Phosphoglycerate mutase from a bacterium is the target, and its sequence is MKKLLFFFLFAVLSLSGLNAQNILGTSDSATLIFVRHAEKADDGTRNPPLTKEGEARAERIKAMLKKAYSKVDAVYSTEYKRTELTALPTSKEFDLEIQSYDPRAPKVFIKKLVKDHQGEVVLIVGHSNTTPFLVNMVIGEEKFVQLDESAYDDVFIVKSKEVGKGTVEVKSSAIKK
The starting binder, a minibinder of 63 residues, has the sequence DNLYDNVDFLFRGEEAKDREEQIEILEEAKRRGVDPKVIRILELAVDGNYEEYEEELNEYLFK

Structure prediction before any mutation:
Amino acid sequence: MKKLLFFFLFAVLSLSGLNAQNILGTSDSATLIFVRHAEKADDGTRNPPLTKEGEARAERIKAMLKKAYSKVDAVYSTEYKRTELTALPTSKEFDLEIQSYDPRAPKVFIKKLVKDHQGEVVLIVGHSNTTPFLVNMVIGEEKFVQLDESAYDDVFIVKSKEVGKGTVEVKSSAIKK
Amino acid sequence: DNLYDNVDFLFRGEEAKDREEQIEILEEAKRRGVDPKVIRILELAVDGNYEEYEEELNEYLFK
């Protein structure tokens, strides 16, 4: 009985120590991965799907994330076919529901992202005008301008513990030659 | 010329508490010489043309 109680007390103390560090989240940032939707079709509508090239890019984004991370913990998209379809390969790979966000409420969304996803990896799919704006909010500087209509390659890897104090690395989803 | 200002002005316009603040934002956007499409969207809000405002704002933001 005394040996079993002593082992249980040591296990609790060790777990409490590790849990205290993890609960505080002081060592782990949110890893927020922002992309514009992939190439949209030109079908004369306001909500086109992806082209074949866009579908291939969505698969490359998934492959990049699978290679770089053991887990993706959440996937966010605006309510457009092109953004949802860009998110879809990643959502399927990691068995995640695509969560909607309102790109017209960026401050609320960014606060939620950074608060809720400490120590996690998250994909966020958006648009040429709003995606760089969201990245700038997290890092706390006006580093990126709105994307050209033909720009689909940028993958903004943002790490942050606090809104306005993030860092960013830009990678490419372009086909490697 | 910072293209970042375009989207910032649109969000500031949407967060404006009253028409007086909407006008101040529109006049600042004109002085800064932002995208004419942004100026038009801000004008639609000031003029109370809410249906056109929603269409033009969404067209601009969701490229």
The structures and the binding effects described here were all computed, judged in silico from a model's view of the interface, and none was measured.

The first step made three edits to the template, the best design so far, which at this point was the starting design: Y4K/F11L/E14Y, all on the binder's first helix. Y4 lay against the target's E142, F11 against P106 and F133, and E14 formed a salt bridge with R104. What Y4K/F11L/E14Y produced, where the target is concerned, was tighter predicted binding, and all three edits were carried forward. K4 still met E142, L11 touched R104 and P106, and Y14 rested on R104, while the binder's L3 gained N129, P132 and F133. Swapping tyrosine for lysine beside an acidic residue probably helped, though the three effects cannot be separated.

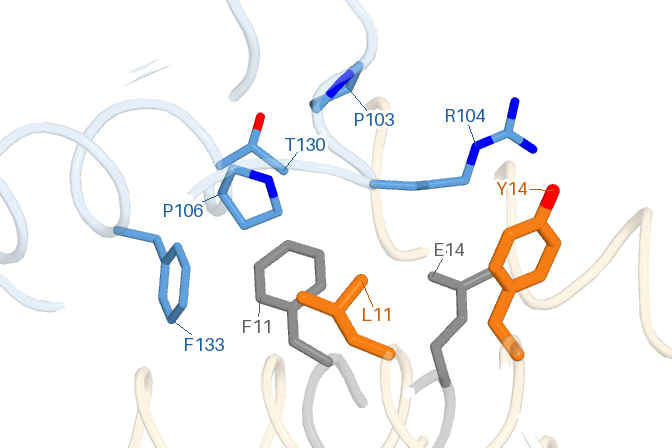
F11L and E14Y in close-up, with the old side chains in gray, the new ones in orange and the target's P103, R104, P106, T130 and F133 in blue. These views use one predicted model apiece and draw its polar contacts as dashes; a bond that most other predictions lack is treated as absent in the text.

The next step tried E15Y, one position further along the same helix. In the new template, E15 made only slight contact with the target's R104. E15Y was predicted to render the binder, relative to the template, more potent at binding the target, and it was kept. The side chain of Y15 hydrogen-bonded to the backbone of R104 and also lay against that residue. A likely reason is that tyrosine offers both an aromatic surface and a polar hydroxyl, where glutamate had found little to hold.

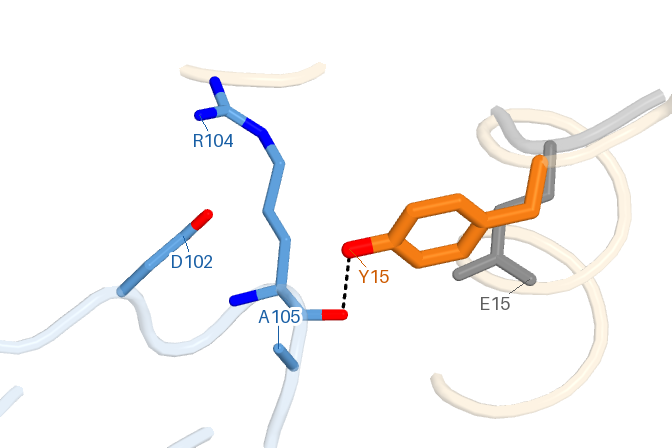
E15Y in close-up, with the target's D102, R104 and A105.

Step three combined N58D/F62H/K63R at the binder's C-terminal end. N58, on the fourth helix, hydrogen-bonded to the target's R104. F62, in the final loop, sat among Y80, P103, R104 and H127, and its backbone bonded to R82 and H127. K63 held H37 and S128 through its backbone and lay against E149. Probably, N58D/F62H/K63R left the binder binding the target just as tightly, so the template stood. D58 and R63 gained salt bridges, with R104 and E149 respectively, while H62 lost R104 but reached T78. Gains and losses may have offset one another.

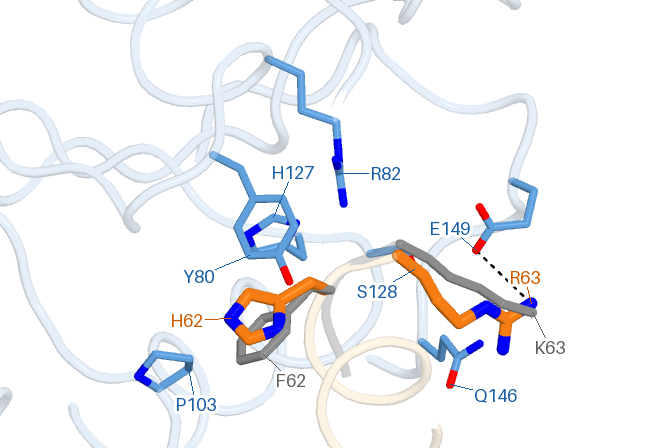
K63R and F62H in close-up, with the target's Y80, R82, P103, H127, S128, Q146 and E149.

F62H was then tried alone, replacing the same phenylalanine in its setting of Y80, P103, R104 and H127. The F62H form of the binder was predicted to grip the target less tightly, and the template was retained. H62 kept its backbone bonds to R82 and H127 and still touched Y80, P103 and H127, but it no longer met R104. The smaller, more polar ring probably made a poorer partner for this mixed aromatic and nonpolar surface.

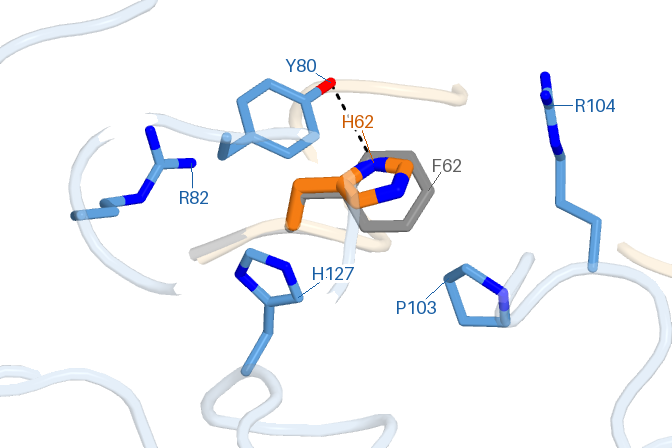
F62H in close-up, with the target's Y80, R82, P103, R104 and H127.

Step five isolated K63R. The template's K63 made backbone hydrogen bonds to the target's H37 and S128, and its side chain rested against E149. What K63R produced, where the target is concerned, was unaltered predicted binding, and the edit was not adopted. R63 formed a salt bridge with E149, and its backbone now bonded to R36 and H37 rather than S128. Both side chains are positively charged, which may be why the exchange mattered so little.

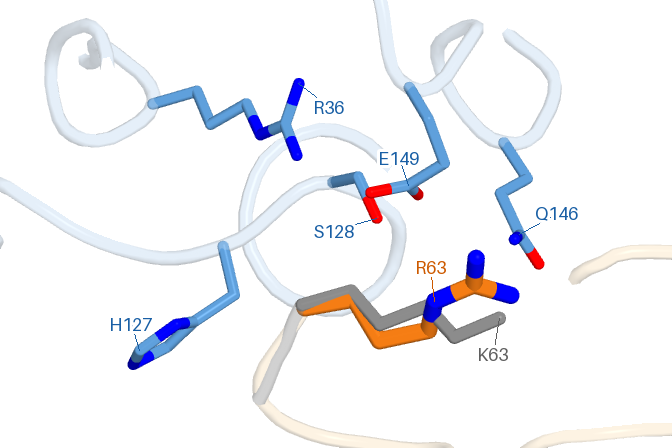
K63R in close-up, with the target's R36, H127, S128, Q146 and E149.

Y14Q returned to the first helix, where Y14 lay against the target's R104. Y14Q was predicted to render the binder, relative to the template, less potent at binding the target, and Y14 stayed. Q14 still touched R104, so the residue in contact had not changed. What had gone was the aromatic ring, and an arginine's positive charge commonly pairs well with such a ring, which is a plausible reason for the loss.

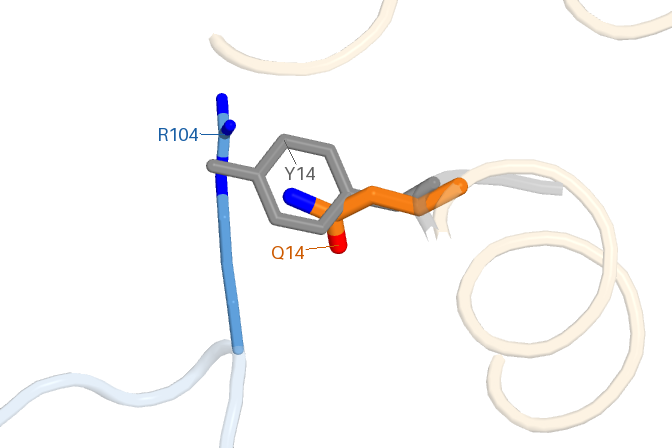
Y14Q in close-up, with the target's R104.

Step seven joined Y15K/E55Y/F62L. Y15 bonded to the backbone of the target's R104 and lay against it, E55 on the fourth helix formed a salt bridge with R46, and F62 filled its place among Y80, P103, R104 and H127. Probably, Y15K/E55Y/F62L left the binder binding the target far less tightly, and none of the three was kept. K15 hardly met R104, Y55 touched R46 without a salt bridge, and L62 lost R104. Each edit gave up a contact, so the large predicted drop cannot be pinned on any one.

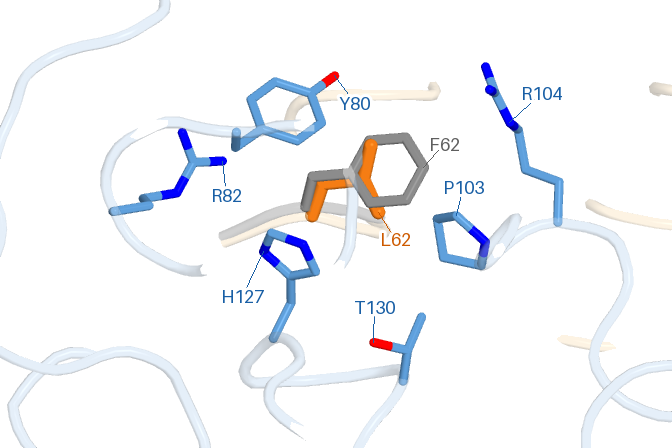
F62L in close-up, with the target's Y80, R82, P103, R104, H127 and T130.

N58D was tested next by itself, in place of the asparagine that hydrogen-bonded to the target's R104. The N58D form of the binder was predicted to grip the target just as tightly, and the template did not change. D58 formed salt bridges with both R46 and R104. Acid against arginine is sound chemistry, yet the added charge pairing brought no predicted gain, and the contacts do not show why.

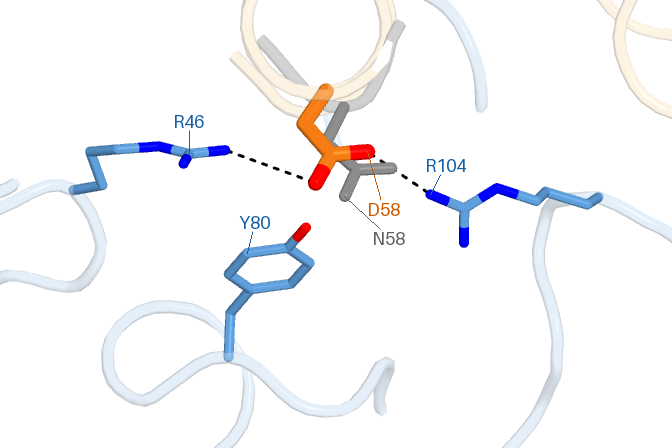
N58D in close-up, with the target's R46, Y80 and R104.

N6R changed a first-helix residue that had no steady contact with the target. What N6R produced, where the target is concerned, was unaltered predicted binding, and N6 was retained. R6 made only a glancing approach to the target's Q146. A longer, charged side chain probably gains little when it finds no firm partner.

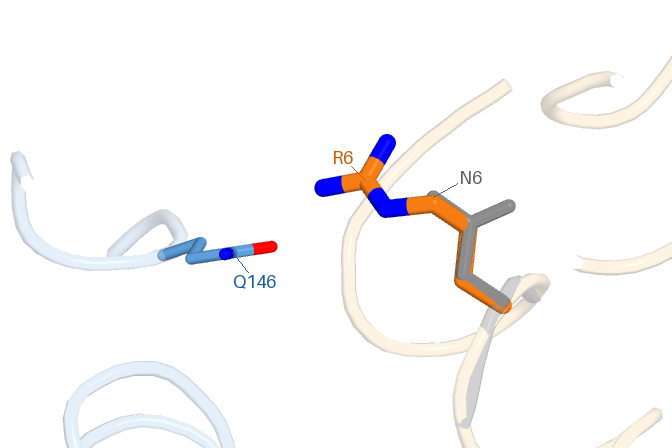
N6R in close-up, with the target's Q146.

Step ten brought together V7I/L11Q/L61V, three positions that carried nonpolar side chains. V7 lay against the target's F133, L11 against R104 and P106, and L61, on the fourth helix, only grazed R104, H127, N129 and T130. V7I/L11Q/L61V was predicted to render the binder, relative to the template, far less potent at binding the target, and the template stood. I7 gained N129 and V61 met P103 and R104, but Q11 lost R104, and Y15 lost its bond to the backbone of R104. Polar glutamine in a nonpolar spot is one possible cause, though the combination leaves this open.

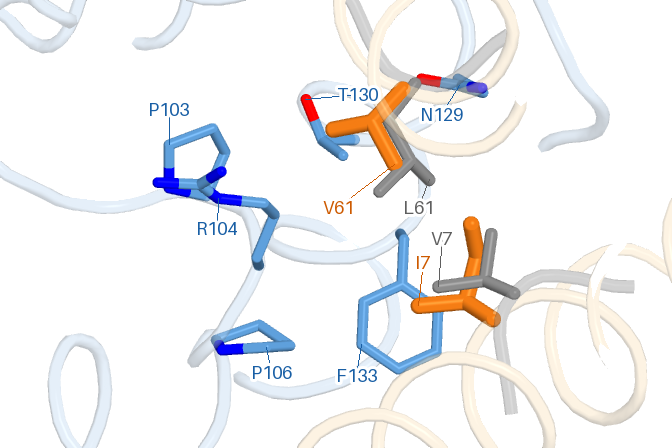
L61V and V7I in close-up, with the target's P103, R104, P106, N129, T130 and F133.

V7I was then made alone, in the template where V7 touched the target's F133. Probably, V7I left the binder binding the target more tightly, and I7 was carried forward. The new side chain reached N129 as well as F133, and the binder's L61 came to rest on R104. Isoleucine is slightly larger than valine and just as nonpolar, so it may simply cover more of this surface.

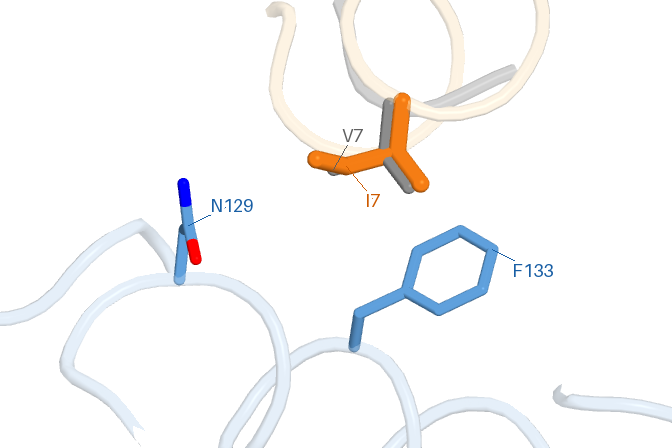
V7I in close-up, with the target's N129 and F133.

F62E put an acid in the final loop, where F62 still packed among the target's Y80, P103, R104 and H127. The F62E form of the binder was predicted to grip the target far less tightly, and F62 remained. E62 hydrogen-bonded to Y80 and kept its backbone bonds to R82 and H127, but it lost P103 and R104. The new polar bond apparently did not make up for the missing aromatic, nonpolar surface.

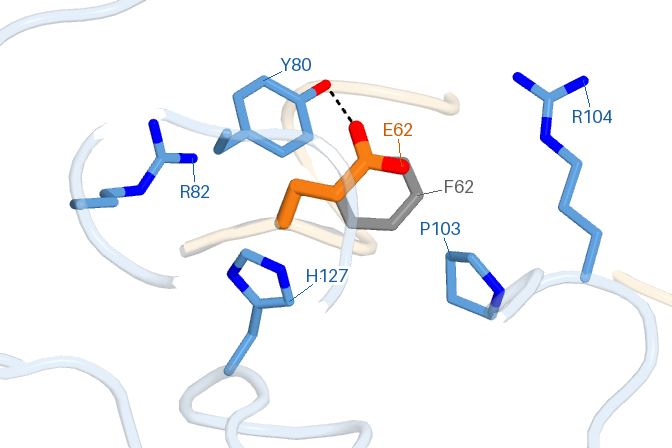
F62E in close-up, with the target's Y80, R82, P103, R104 and H127.

K4L tested the lysine installed in the first step, which lay beside the target's E142. What K4L produced, where the target is concerned, was far weaker predicted binding, and K4 was kept. L4 still met E142 and added F133, so contact was not lost. The likelier cause is charge: leucine cannot answer an acidic residue as lysine can.

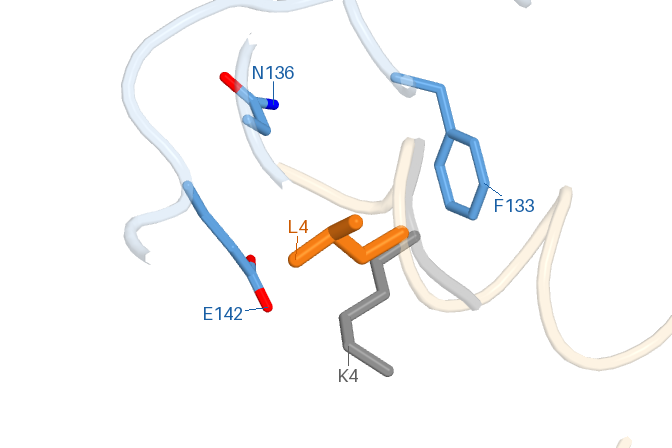
K4L in close-up, with the target's F133, N136 and E142.

L3A trimmed the neighboring leucine, which touched the target's N129, P132, F133, V145 and Q146. L3A was predicted to render the binder, relative to the template, far less potent at binding the target, and L3 stayed. A3 met only V145 and Q146. Alanine is probably too small to cover the surface that leucine had filled.

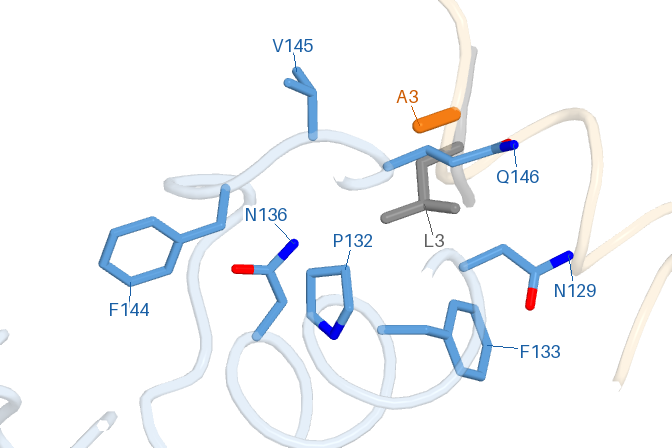
L3A in close-up, with the target's N129, P132, F133, N136, F144, V145 and Q146.

Step fifteen combined D8E/E59D/Y60R. D8, on the first helix, made faint contact with the target's F133. On the fourth, E59 did the same with R46, and Y60 bonded to N129 through its backbone. Probably, D8E/E59D/Y60R left the binder binding the target less tightly, and the template was unchanged. E8 rested more firmly on F133, D59 stayed at the edge of R46, and R60 kept the backbone bond. Elsewhere, Y15 lost its packing against R104, but the contacts do not settle which edit was costly.

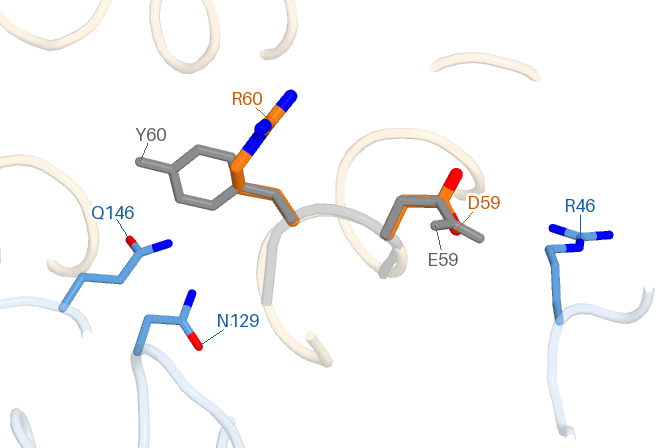
Y60R and E59D in close-up, with the target's R46, N129 and Q146.

N58V replaced the asparagine that hydrogen-bonded to the target's R104 with a nonpolar residue. The N58V form of the binder was predicted to grip the target just as tightly, and N58 was retained. V58 lost the bond to R104 and made only faint contact with Y80. That hydrogen bond probably contributed little to the prediction.

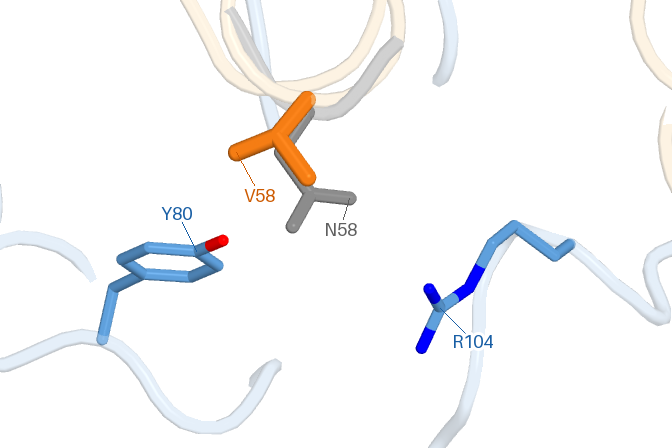
N58V in close-up, with the target's Y80 and R104.

N58D/F62H/K63R was tried again, now with I7 in the template. N58 bonded to the target's R104, F62 packed among Y80, P103, R104 and H127, and the backbone of K63 held R36 and H37. What N58D/F62H/K63R produced, where the target is concerned, was unaltered predicted binding, and the template stood. D58 paired with R104 and bonded to Y80, R63 paired with E149, and H62 gave up R104 for T78. The new charge pairs may have offset the lost phenylalanine.

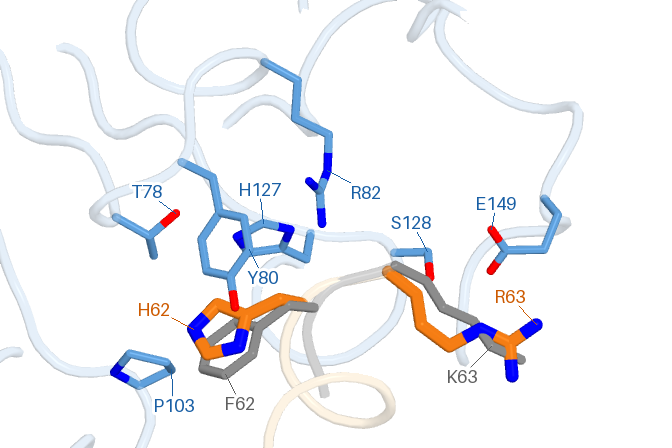
K63R and F62H in close-up, with the target's T78, Y80, R82, P103, H127, S128 and E149.

L61I altered the shape of a fourth-helix side chain that lay against the target's R104. L61I was predicted to render the binder, relative to the template, equally potent at binding the target, and L61 was kept. I61 spread thin contact over P103, R104, H127, N129 and T130. The two residues are alike in size and polarity, which fits the even result.

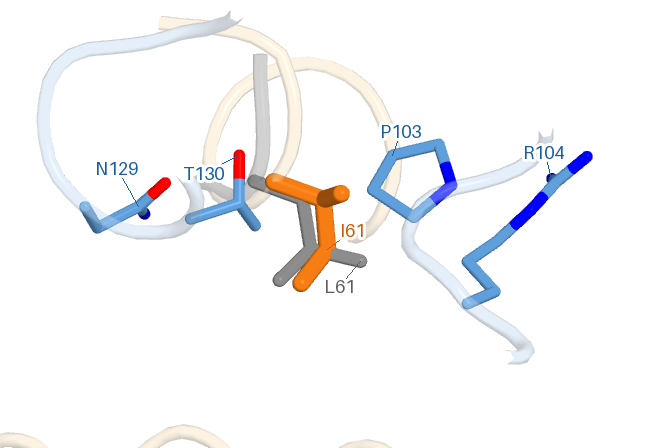
L61I in close-up, with the target's P103, R104, N129 and T130.

L11M/L61M/F62Y followed. L11 touched the target's R104 and P106, L61 touched R104, and F62 held its usual place among Y80, P103, R104 and H127. Probably, L11M/L61M/F62Y left the binder binding the target less tightly, and none of the edits was adopted. M11 lost P106, M61 made only loose contacts, and Y62 exchanged its packing on R104 for a hydrogen bond. Which change mattered most cannot be told.

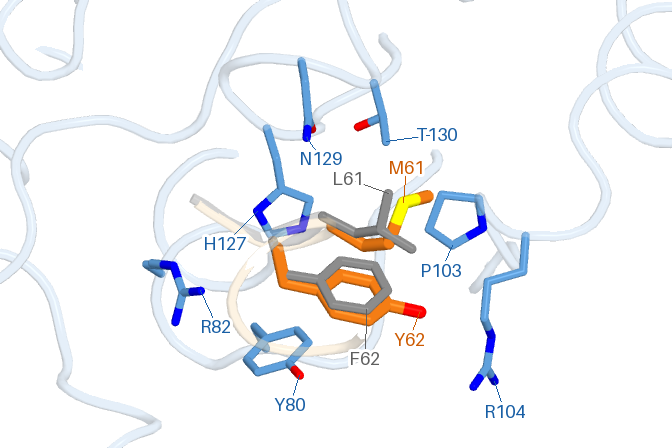
F62Y and L61M in close-up, with the target's Y80, R82, P103, R104, H127, N129 and T130.

The overall best was therefore the template set by V7I, which carries Y4K/V7I/F11L/E14Y/E15Y and is predicted to bind far more tightly than the starting design. Its sequence is DNLKDNIDFLLRGYYAKDREEQIEILEEAKRRGVDPKVIRILELAVDGNYEEYEEELNEYLFK

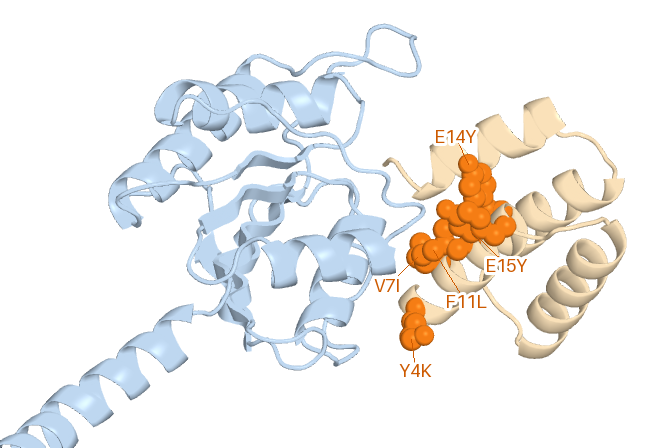
The whole complex, with the target in pale blue, the binder in pale orange and the side chains that differ from the start shown as orange spheres.

For this target, the predictions favor a first helix that does most of the work. Position 3 wants a leucine-sized nonpolar side chain against N129, P132 and F133, since alanine there was costly. Position 4 wants a positive charge beside E142, and leucine was no substitute. Position 7 favors isoleucine over valine, next to N129 and F133. Around R104, tyrosine is favored at position 14 over glutamine and at position 15 over glutamate. Leucine serves at position 11, but its alternatives were tried only in company, so the case against glutamine or methionine is unproven.

In the final loop, position 62 wants phenylalanine among Y80, P103, R104 and H127. Glutamate is best avoided there, and histidine alone was also unfavorable, although it was tolerated twice alongside N58D and K63R. Leucine and tyrosine appeared only in losing combinations. Other positions look forgiving: asparagine, aspartate and valine were level at 58, as were lysine and arginine at 63, leucine and isoleucine at 61, and asparagine and arginine at 6. The predictions therefore favor keeping the nonpolar and aromatic contacts intact, matching charge at E142, and not counting on an extra salt bridge or hydrogen bond at the edge to improve binding by itself.